# Residue replacements in a minibinder against pyridoxal phosphate homeostasis protein

The target is the pyridoxal phosphate homeostasis protein from Pseudomonadota. The site considered here is a surface of helices and adjoining loops that carries both nonpolar and charged side chains.

Target sequence: MPENDAAVGRQQRGEFDKAGPRPFVAEQPEFRQGVARAHRASYRRVASARNARDESGTMSEAAERLAEVQGHIADAAQRAQRRAGDICLIAVSKTHDAPAIRPLIAAGQRHFGENRVQEAAAKWPELRAETPGIMLHLIGQLQSNKAEEAVALFDAIHSVDRPSLVQALAKACAKAGRQPQLFVQVNIGDEEQKGGCAVAGLPALLTEAKEAGLTIDGLMAIPPADIEPAPFFALLDELAERHGLPLRSMGMSGDYETAVMLGATHVRVGTALFGPRG

Starting minibinder, 93 residues: EEDEEEFKKKSAQSLLYVFDKLYETGAFESFLEKFKNVKGFERFKKFFEAFEKYKKDKDFNFPDFPDEFSSNFSPEELKPIFSFFSDDDDDDD

Structure prediction before any mutation:
């Protein structure tokens, strides 16, 4: 069944520029294209920026942390016979204010993750005005009544997990005339009272999203705490492959290298990039 | 020491849970291909094949590990699989 798996560019992990976010319809097509190019450029600029040390202690530390994480991603990708450029590093900036974020932007990081729409709305308009090409990812749970605000602010939403949210997002995207990248979050371990759709419910939710006019670009999971995560990464990768979805958002500070080896296209890293705050 | 043993037990249960989901989706072969060049793959493959055969021949609910599997696999046989997933036993050694 390799031919079915070759459904086509969605299983290809290598062309994230082409699978980038749907246009920000409130603005112009050029804005969308710039975002896609910034994604590619940020990976290459970060590699160059790790050699631009000693201008500022803060910028040098951020550049060193970024280069170290990207080095680990590259090593993991090589072991899995993947290209490092096929993996998107999302810097998890929740709870960090603009001064804490700016050194990473200066080091070339362009993809950032936030858990809450309101927190992101308070800090990211200023940061985006300062630097073109910022890509915002909503990686926390989304209430249906915030779907319009999320569609307006974010380039990607990683937490689609139920019919009511699918319908709210479909309405919000139709009203805005654009659609962010969408990942369905899977409750990969069937943990009670956790976000994400059940594994058994995934086909029905994907069908409902398609019928509502949404394009689902990938799957997201957070494995259960305090157990080996690799089997869950492999399961998410297989589920994504079987449904023809090109993107897999999985892997965090403690396990992103393993996630890359098992097919992750987006990894979500916080403390390794921002350092200890005390 | 007891925390490490608990981690290994939970991780073994997690693997059986994942196997059951792969059985439900019919995706065993695709899953195995991800690991074919991994140290310990032949033991891993034997475990998959035994599990898949049992599911085809008998009606049982996962996650109950059937007694028929216990005679074919021990915790020691599963250890190399979980060591691979943890990266503590890098193949470079």
């Amino acid at each position: 069944m390799p031919e079915n798996d070759a459904a086509v560019g969605r299983q290809q992990r290598g062309e994230f520029d082409k699978a980038g976010p749907r246009p920000f319809v409130a603005e112009q097509p050029e804005f969308r294209q710039g975002v896609a190019r910034a994604h590619r450029a940020s990976y290459r600029r970060v590699a160059s920026a790790r050699n631009a040390r000693d201008e500022s202690g803060t910028m040098s530390e951020a550049a060193e942390r970024l280069a170290e994480v990207q080095g680990h991603i590259a090593d993991a990708a090589q072991r899995a016979q993947r290209r490092a450029g096929d993996i998107c590093l999302i810097a998890v900036s929740k709870t960090h204010d603009a001064p804490a974020i700016r050194p990473l932007i200066a080091a070339g990081q362009r993809h950032f993750g936030e858990n809450r729409v309101q927190e992101a709305a308070a800090k990211w308009p200023e940061l985006r005005a300062e630097t073109p090409g910022i890509m915002l990812h909503l990686i926390g749970q989304l209430q249906s009544n915030k779907a319009e605000e999320a569609v307006a602010l974010f380039d990607a939403i990683h937490s689609v997990d139920r019919p009511s949210l699918v319908q709210a997002l479909a309405k919000a995207c139709a009203k805005a005339g654009r659609q962010p990248q969408l990942f369905v979050q899977v409750n990969i371990g069937d943990e009670e009272q956790k976000g994400g759709c059940a594994v058994a419910g995934l086909p029905a939710l994907l069908t409902e999203a398609k019928e509502a006019g949404l394009t689902i670009d990938g799957l997201m999971a957070i494995p259960p705490a305090d157990i080996e995560p690799a089997p869950f990464f492999a399961l998410l990768d297989e589920l994504a492959e079987r449904h023809g979805l090109p993107l897999r958002s999985m892997g965090m500070s403690g396990d992103y290298e393993t996630a890359v080896m098992l097919g992750a296209t987006h990894v979500r890293v916080g403390t390794a990039l921002f350092g200890p705050r005390g | 020491e007891e925390d490490e043993e608990e981690f290994k037990k939970k991780s073994a249960q997690s693997l059986l849970y994942v196997f059951d989901k792969l059985y439900e989706t019919g995706a065993f072969e695709s899953f195995l291909e991800k690991f074919k060049n991994v140290k310990g793959f032949e033991r891993f493959k034997k475990f998959f094949e035994a599990f898949e055969k049992y599911k085809k021949d008998k009606d049982f609910n996962f996650p109950d590990f059937p007694d028929e599997f216990s005679s074919n696999f021990s915790p020691e046989e599963l250890k190399p699989i979980f060591s691979f997933f943890s990266d503590d036993d890098d193949d470079d050694d």

All structures and outcomes here come from computed predictions of the interface, with no affinity measured. Each design is made from, and compared with, the best design so far, called the template. The first template is the starting minibinder, which has no reliable placement on the target.

## Y17H + T25V

Both replacements lie in binder helix 1, where the contacts of Y17 and T25 are unknown. Predicted binding is essentially unchanged, and the template stays. With a smaller ring at position 17 and no hydroxyl at 25, the binder still lacks a defined position on the target.

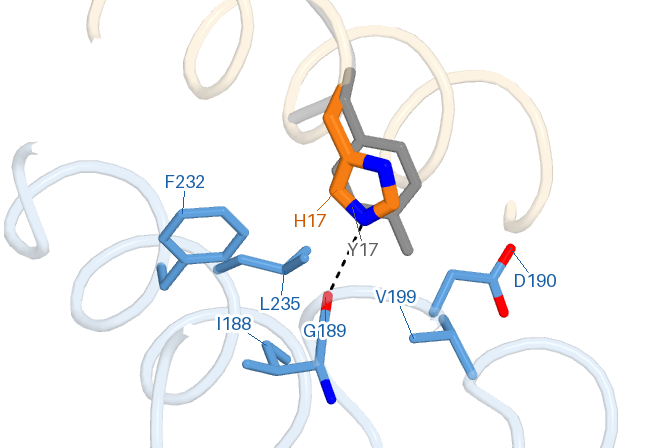
Binder Y17H near target G189, D190 and F232, with the old side chain gray, the new one orange and target residues blue. Throughout, dashed lines are the polar contacts of just the one model drawn; the text goes by what most predictions agree on, which may be fewer bonds.

## Y17Q + A27K

Binder Y17 becomes a polar glutamine, and A27 in helix 2 becomes a positively charged lysine; neither original residue has known partners. The design ranks worse and is set aside. Its placement is also uncertain, so no contact explains the decline.

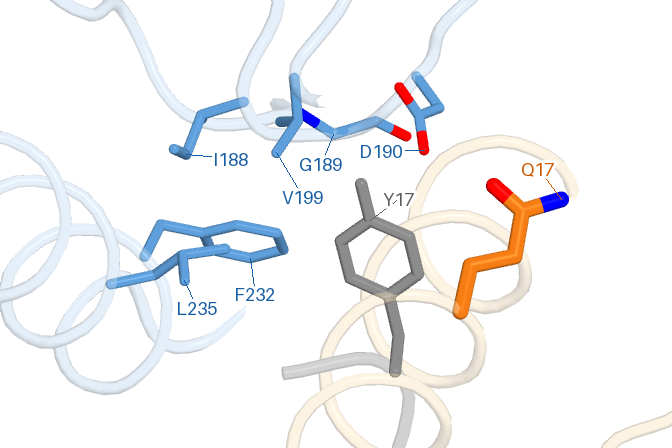
Binder Y17Q with target G189, D190, F232 and L235.

## V18W + D87T

A bulky tryptophan replaces V18 in binder helix 1, and threonine replaces the acidic loop residue D87, both without assignable contacts. Computed binding goes down. No dependable binding mode emerges, and the effects of the two replacements cannot be separated.

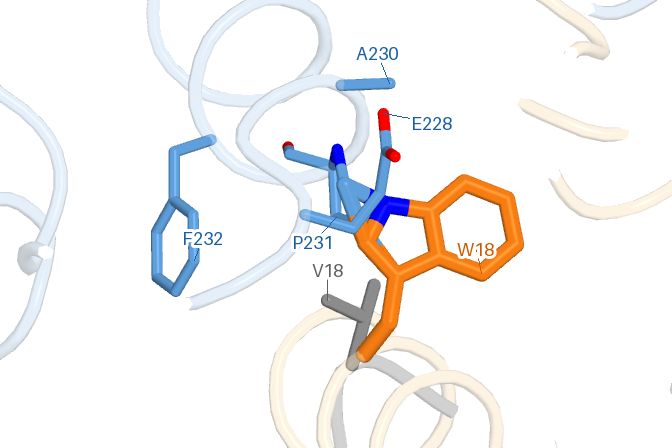
Binder V18W with target E228, A230, P231 and F232.

## S14W + K34N

Still on the unplaced starting binder, the small S14 in helix 1 becomes tryptophan, and K34 in helix 2 becomes a neutral asparagine. The result is a poorer predicted binder. This design too fails to settle on the target, leaving the cause open and the starting template in place.

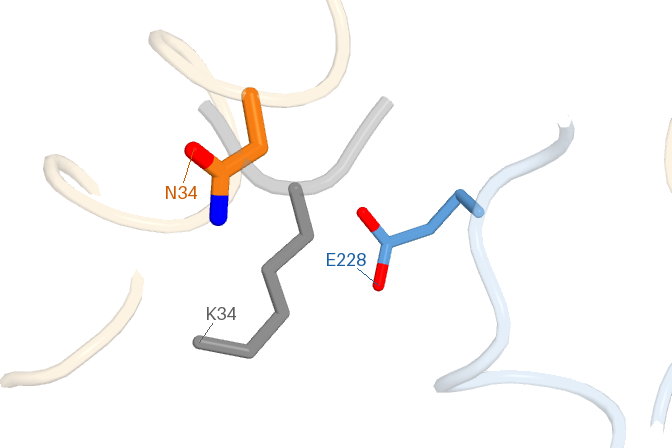
Binder K34N with target E228.

## Y17I + A27L

Binder Y17 and A27, whose partners remain undefined, both become branched aliphatic residues. Predicted binding is improved, and the design becomes the template.

The binder now has a defined position. Its I17 rests against target G189 and F232, while its L27 contacts target E238, L239 and R242. Isoleucine suits a phenyl ring, and leucine can lie against both another leucine and the hydrocarbon portions of charged side chains. The pair plausibly gives each helix a nonpolar anchor, although this comparison cannot divide the credit.

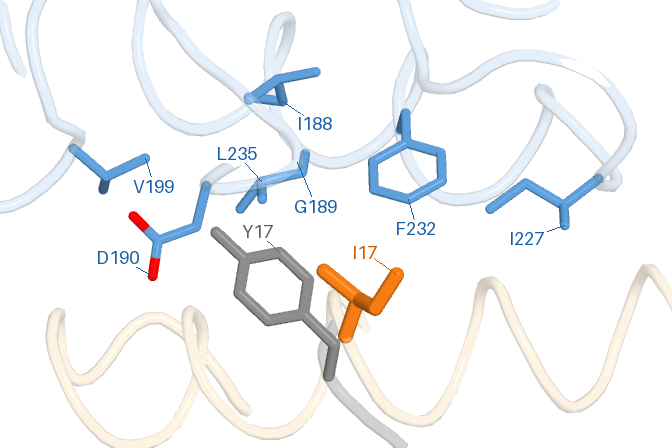
Binder Y17I with target G189, I227, F232 and L235.

## K21R + L27A

In the new template, K21 of binder helix 1 forms a salt bridge with target D190 and lies against V199 and L235. It becomes arginine, while binder L27, beside target E238, L239 and R242, reverts to alanine. The design ranks far worse and can no longer be placed reliably. Alanine probably cannot fill the space that leucine occupies, but arginine, despite keeping the charge, may also fit less well than lysine.

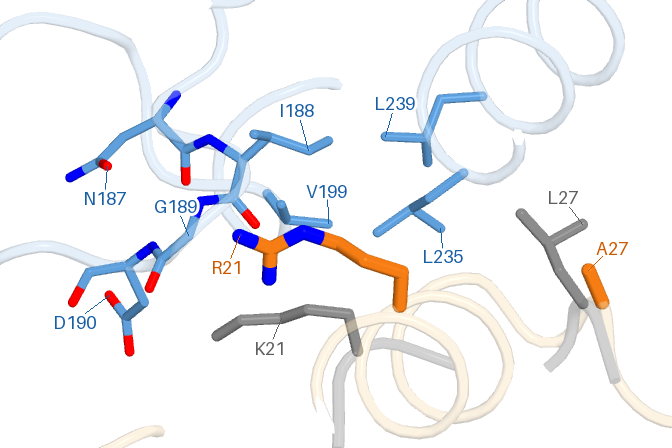
Binder K21R + L27A with target D190, V199, L235 and L239.

## F7L + N37K

F7 in binder helix 1, which touches target E228, becomes leucine, and N37 in helix 2, which has no consistent partner, becomes lysine. Predicted binding is reduced. The new contacts are uncertain. Loss of the broad aromatic face against target E228 is one possible cause, though the added charge cannot be excluded.

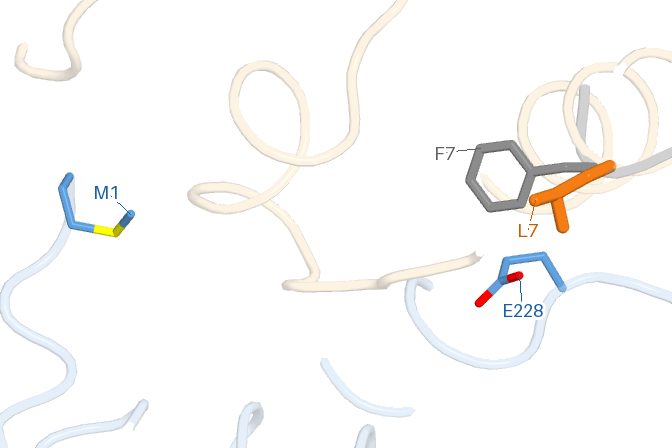
Binder F7L with target M1 and E228.

## S14N + F31V

Binder S14 hydrogen-bonds to the backbone of target E228 and sits against P231 and F232, while F31 in binder helix 2 touches target A234. They become asparagine and valine, respectively. Computed binding goes down sharply, and the binder loses its defined position. Asparagine may be too large to reproduce the close hydrogen bond of serine, and valine offers less reach and packing surface than phenylalanine.

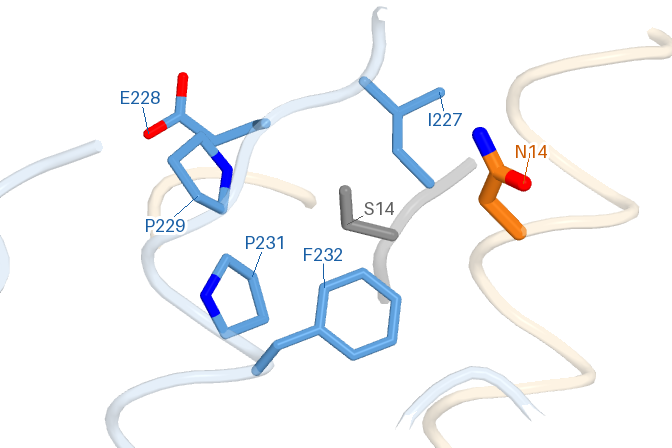
Binder S14N with target E228, P231 and F232.

## I17P + L27I

Proline replaces binder I17, which contacts target G189 and F232, and isoleucine replaces binder L27, which contacts target E238, L239 and R242. This is a much poorer predicted binder, with no trustworthy placement. Proline lacks a backbone amide hydrogen and probably disturbs helix 1. Isoleucine branches closer to the backbone than leucine and may pack differently, but its own effect is unknown. The template remains Y17I + A27L.

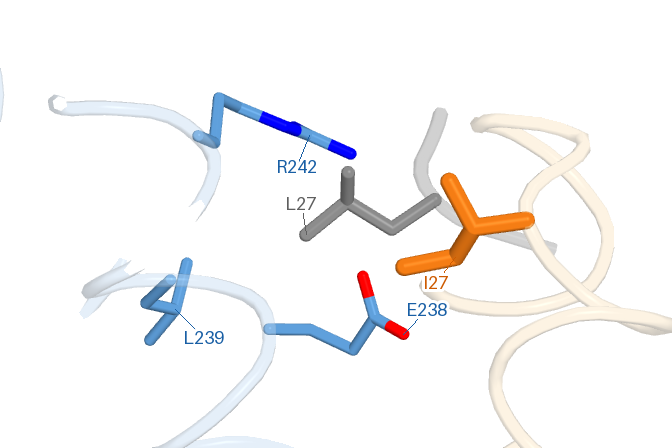
Binder L27I with target E238, L239 and R242.

## V38Y + F65T

Two binder loop residues, neither in regular contact with the target, are replaced: V38 by tyrosine and F65 by threonine. The design ranks far better and becomes the template, retaining I17 and L27.

Binder Y38 reaches target A230, T258, M261 and L262, a largely nonpolar patch well suited to an aromatic ring. The binder also shifts, so that its K34 gains a salt bridge with target E241 and its F35 meets target A230 and P231. Binder T65 makes no lasting contact. Y38 is therefore the likelier source of the gain, although an indirect contribution from F65T remains possible.

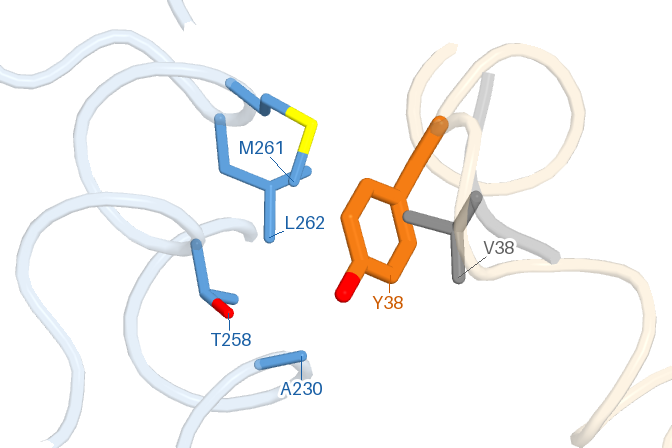
Binder V38Y with target A230, T258, M261 and L262.

## V18H + K34V

Binder V18, nestled against target P231, F232 and L235, becomes histidine. Binder K34, which forms salt bridges with target D237, E238 and E241, becomes valine. The pair is expected to reduce affinity greatly, and the binding mode becomes uncertain. Either replacement could be responsible: histidine brings a polar ring to a hydrophobic patch, and valine cannot pair with the acidic cluster.

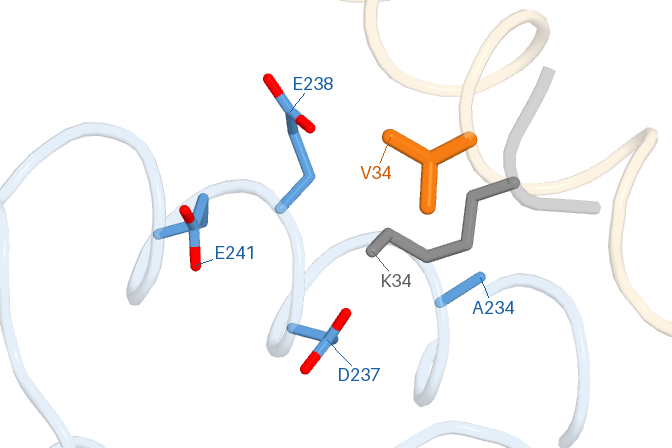
Binder K34V with target A234, D237, E238 and E241.

## T25N + D89L

Binder T25, whose backbone hydrogen-bonds to target R242, becomes asparagine, and binder D89, a loop residue without a stable partner, becomes leucine. Predicted binding is strongly reduced.

Binder N25 only grazes target V199 and R242, and binder L89 finds no partner. The binder moves, separating its F31 from target P231 and L235 and its F35 from target A230. A change at position 25 may thus disturb the seating of helix 2, though D89L could also contribute.

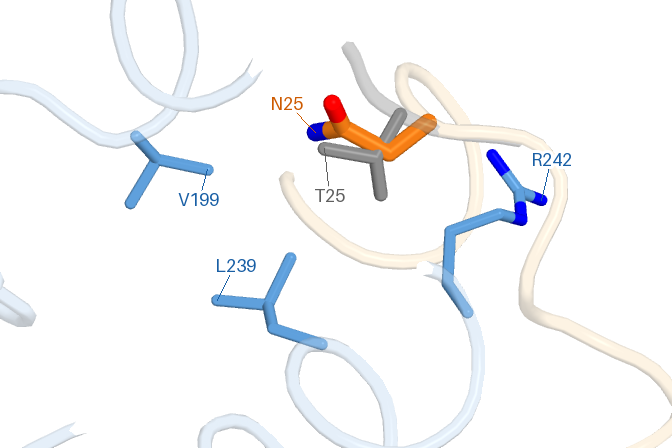
Binder T25N with target V199, L239 and R242.

## P63K + D87G

Binder loop residues P63 and D87, neither consistently touching the target, become lysine and glycine. Computed binding falls steeply. Binder K63 remains unengaged, and G87 just brushes target R79. The binder shifts and brings its F82 against target E228, but its F31 loses target P231 and L235, and its F35 loses target A230. Greater loop flexibility or altered charge may favor this rearrangement.

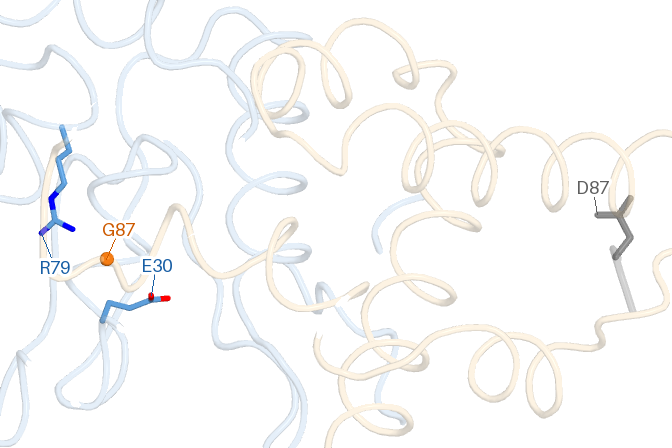
Binder D87G with target E30 and R79.

## Q13A + D89L

Q13 in binder helix 1, which lies against target I227, is shortened to alanine, and the unengaged binder D89 again becomes leucine. The design ranks far worse and has no clear placement. Lost packing against target I227 may matter. However, D89L appears in two large declines and is never tested alone, so it could contribute to both.

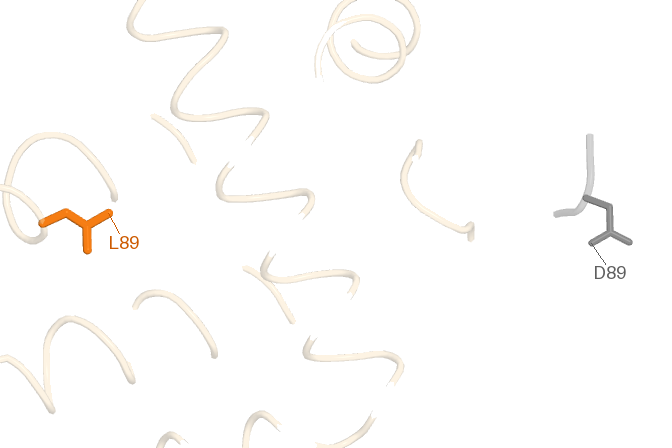
Binder D89L, with no target residue near enough to be drawn.

## The final design and what the target favors

The best design overall is Y17I + A27L + V38Y + F65T. It is a far better predicted binder than the start, and its interface is modelled with confidence.

Final sequence: EEDEEEFKKKSAQSLLIVFDKLYETGLFESFLEKFKNYKGFERFKKFFEAFEKYKKDKDFNFPDTPDEFSSNFSPEELKPIFSFFSDDDDDDD

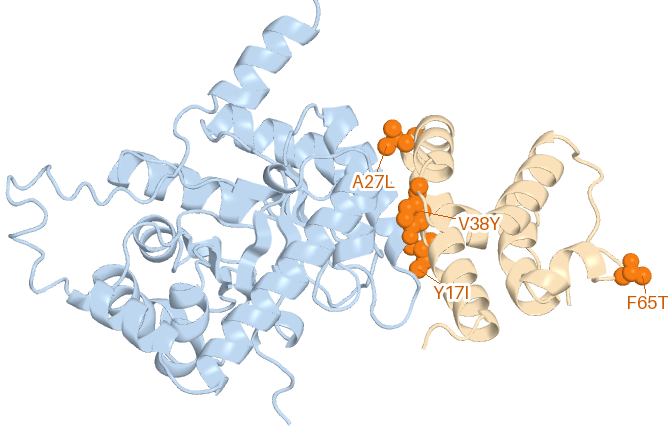
The final complex, with the target pale blue, the binder pale orange and side chains that differ from the start as orange spheres.

The predictions favor two binder helices covering the nonpolar target surface around P231, F232 and L235. Helix 1 supplies aliphatic I17 and V18, a small hydrogen-bonding S14 for the backbone of target E228, and a positive K21 for target D190, with binder F7, K10 and Q13 lining the adjacent target loop. Helix 2 supplies L27 beside target L239, aromatic F31 and F35, and a positive K34 for target D237, E238 and E241. An aromatic residue at binder position 38 extends the interface to target M261 and L262.

Because all replacements come in pairs, individual preferences are inferred. Within that limit, the predictions disfavor larger residues at binder position 14, proline at 17, bulky or polar rings at 18, smaller side chains at 27 and 31, and loss of the charge at 34. They also suggest caution outside the interface, since every design that replaces binder P63, D87 or D89 ranks below its template.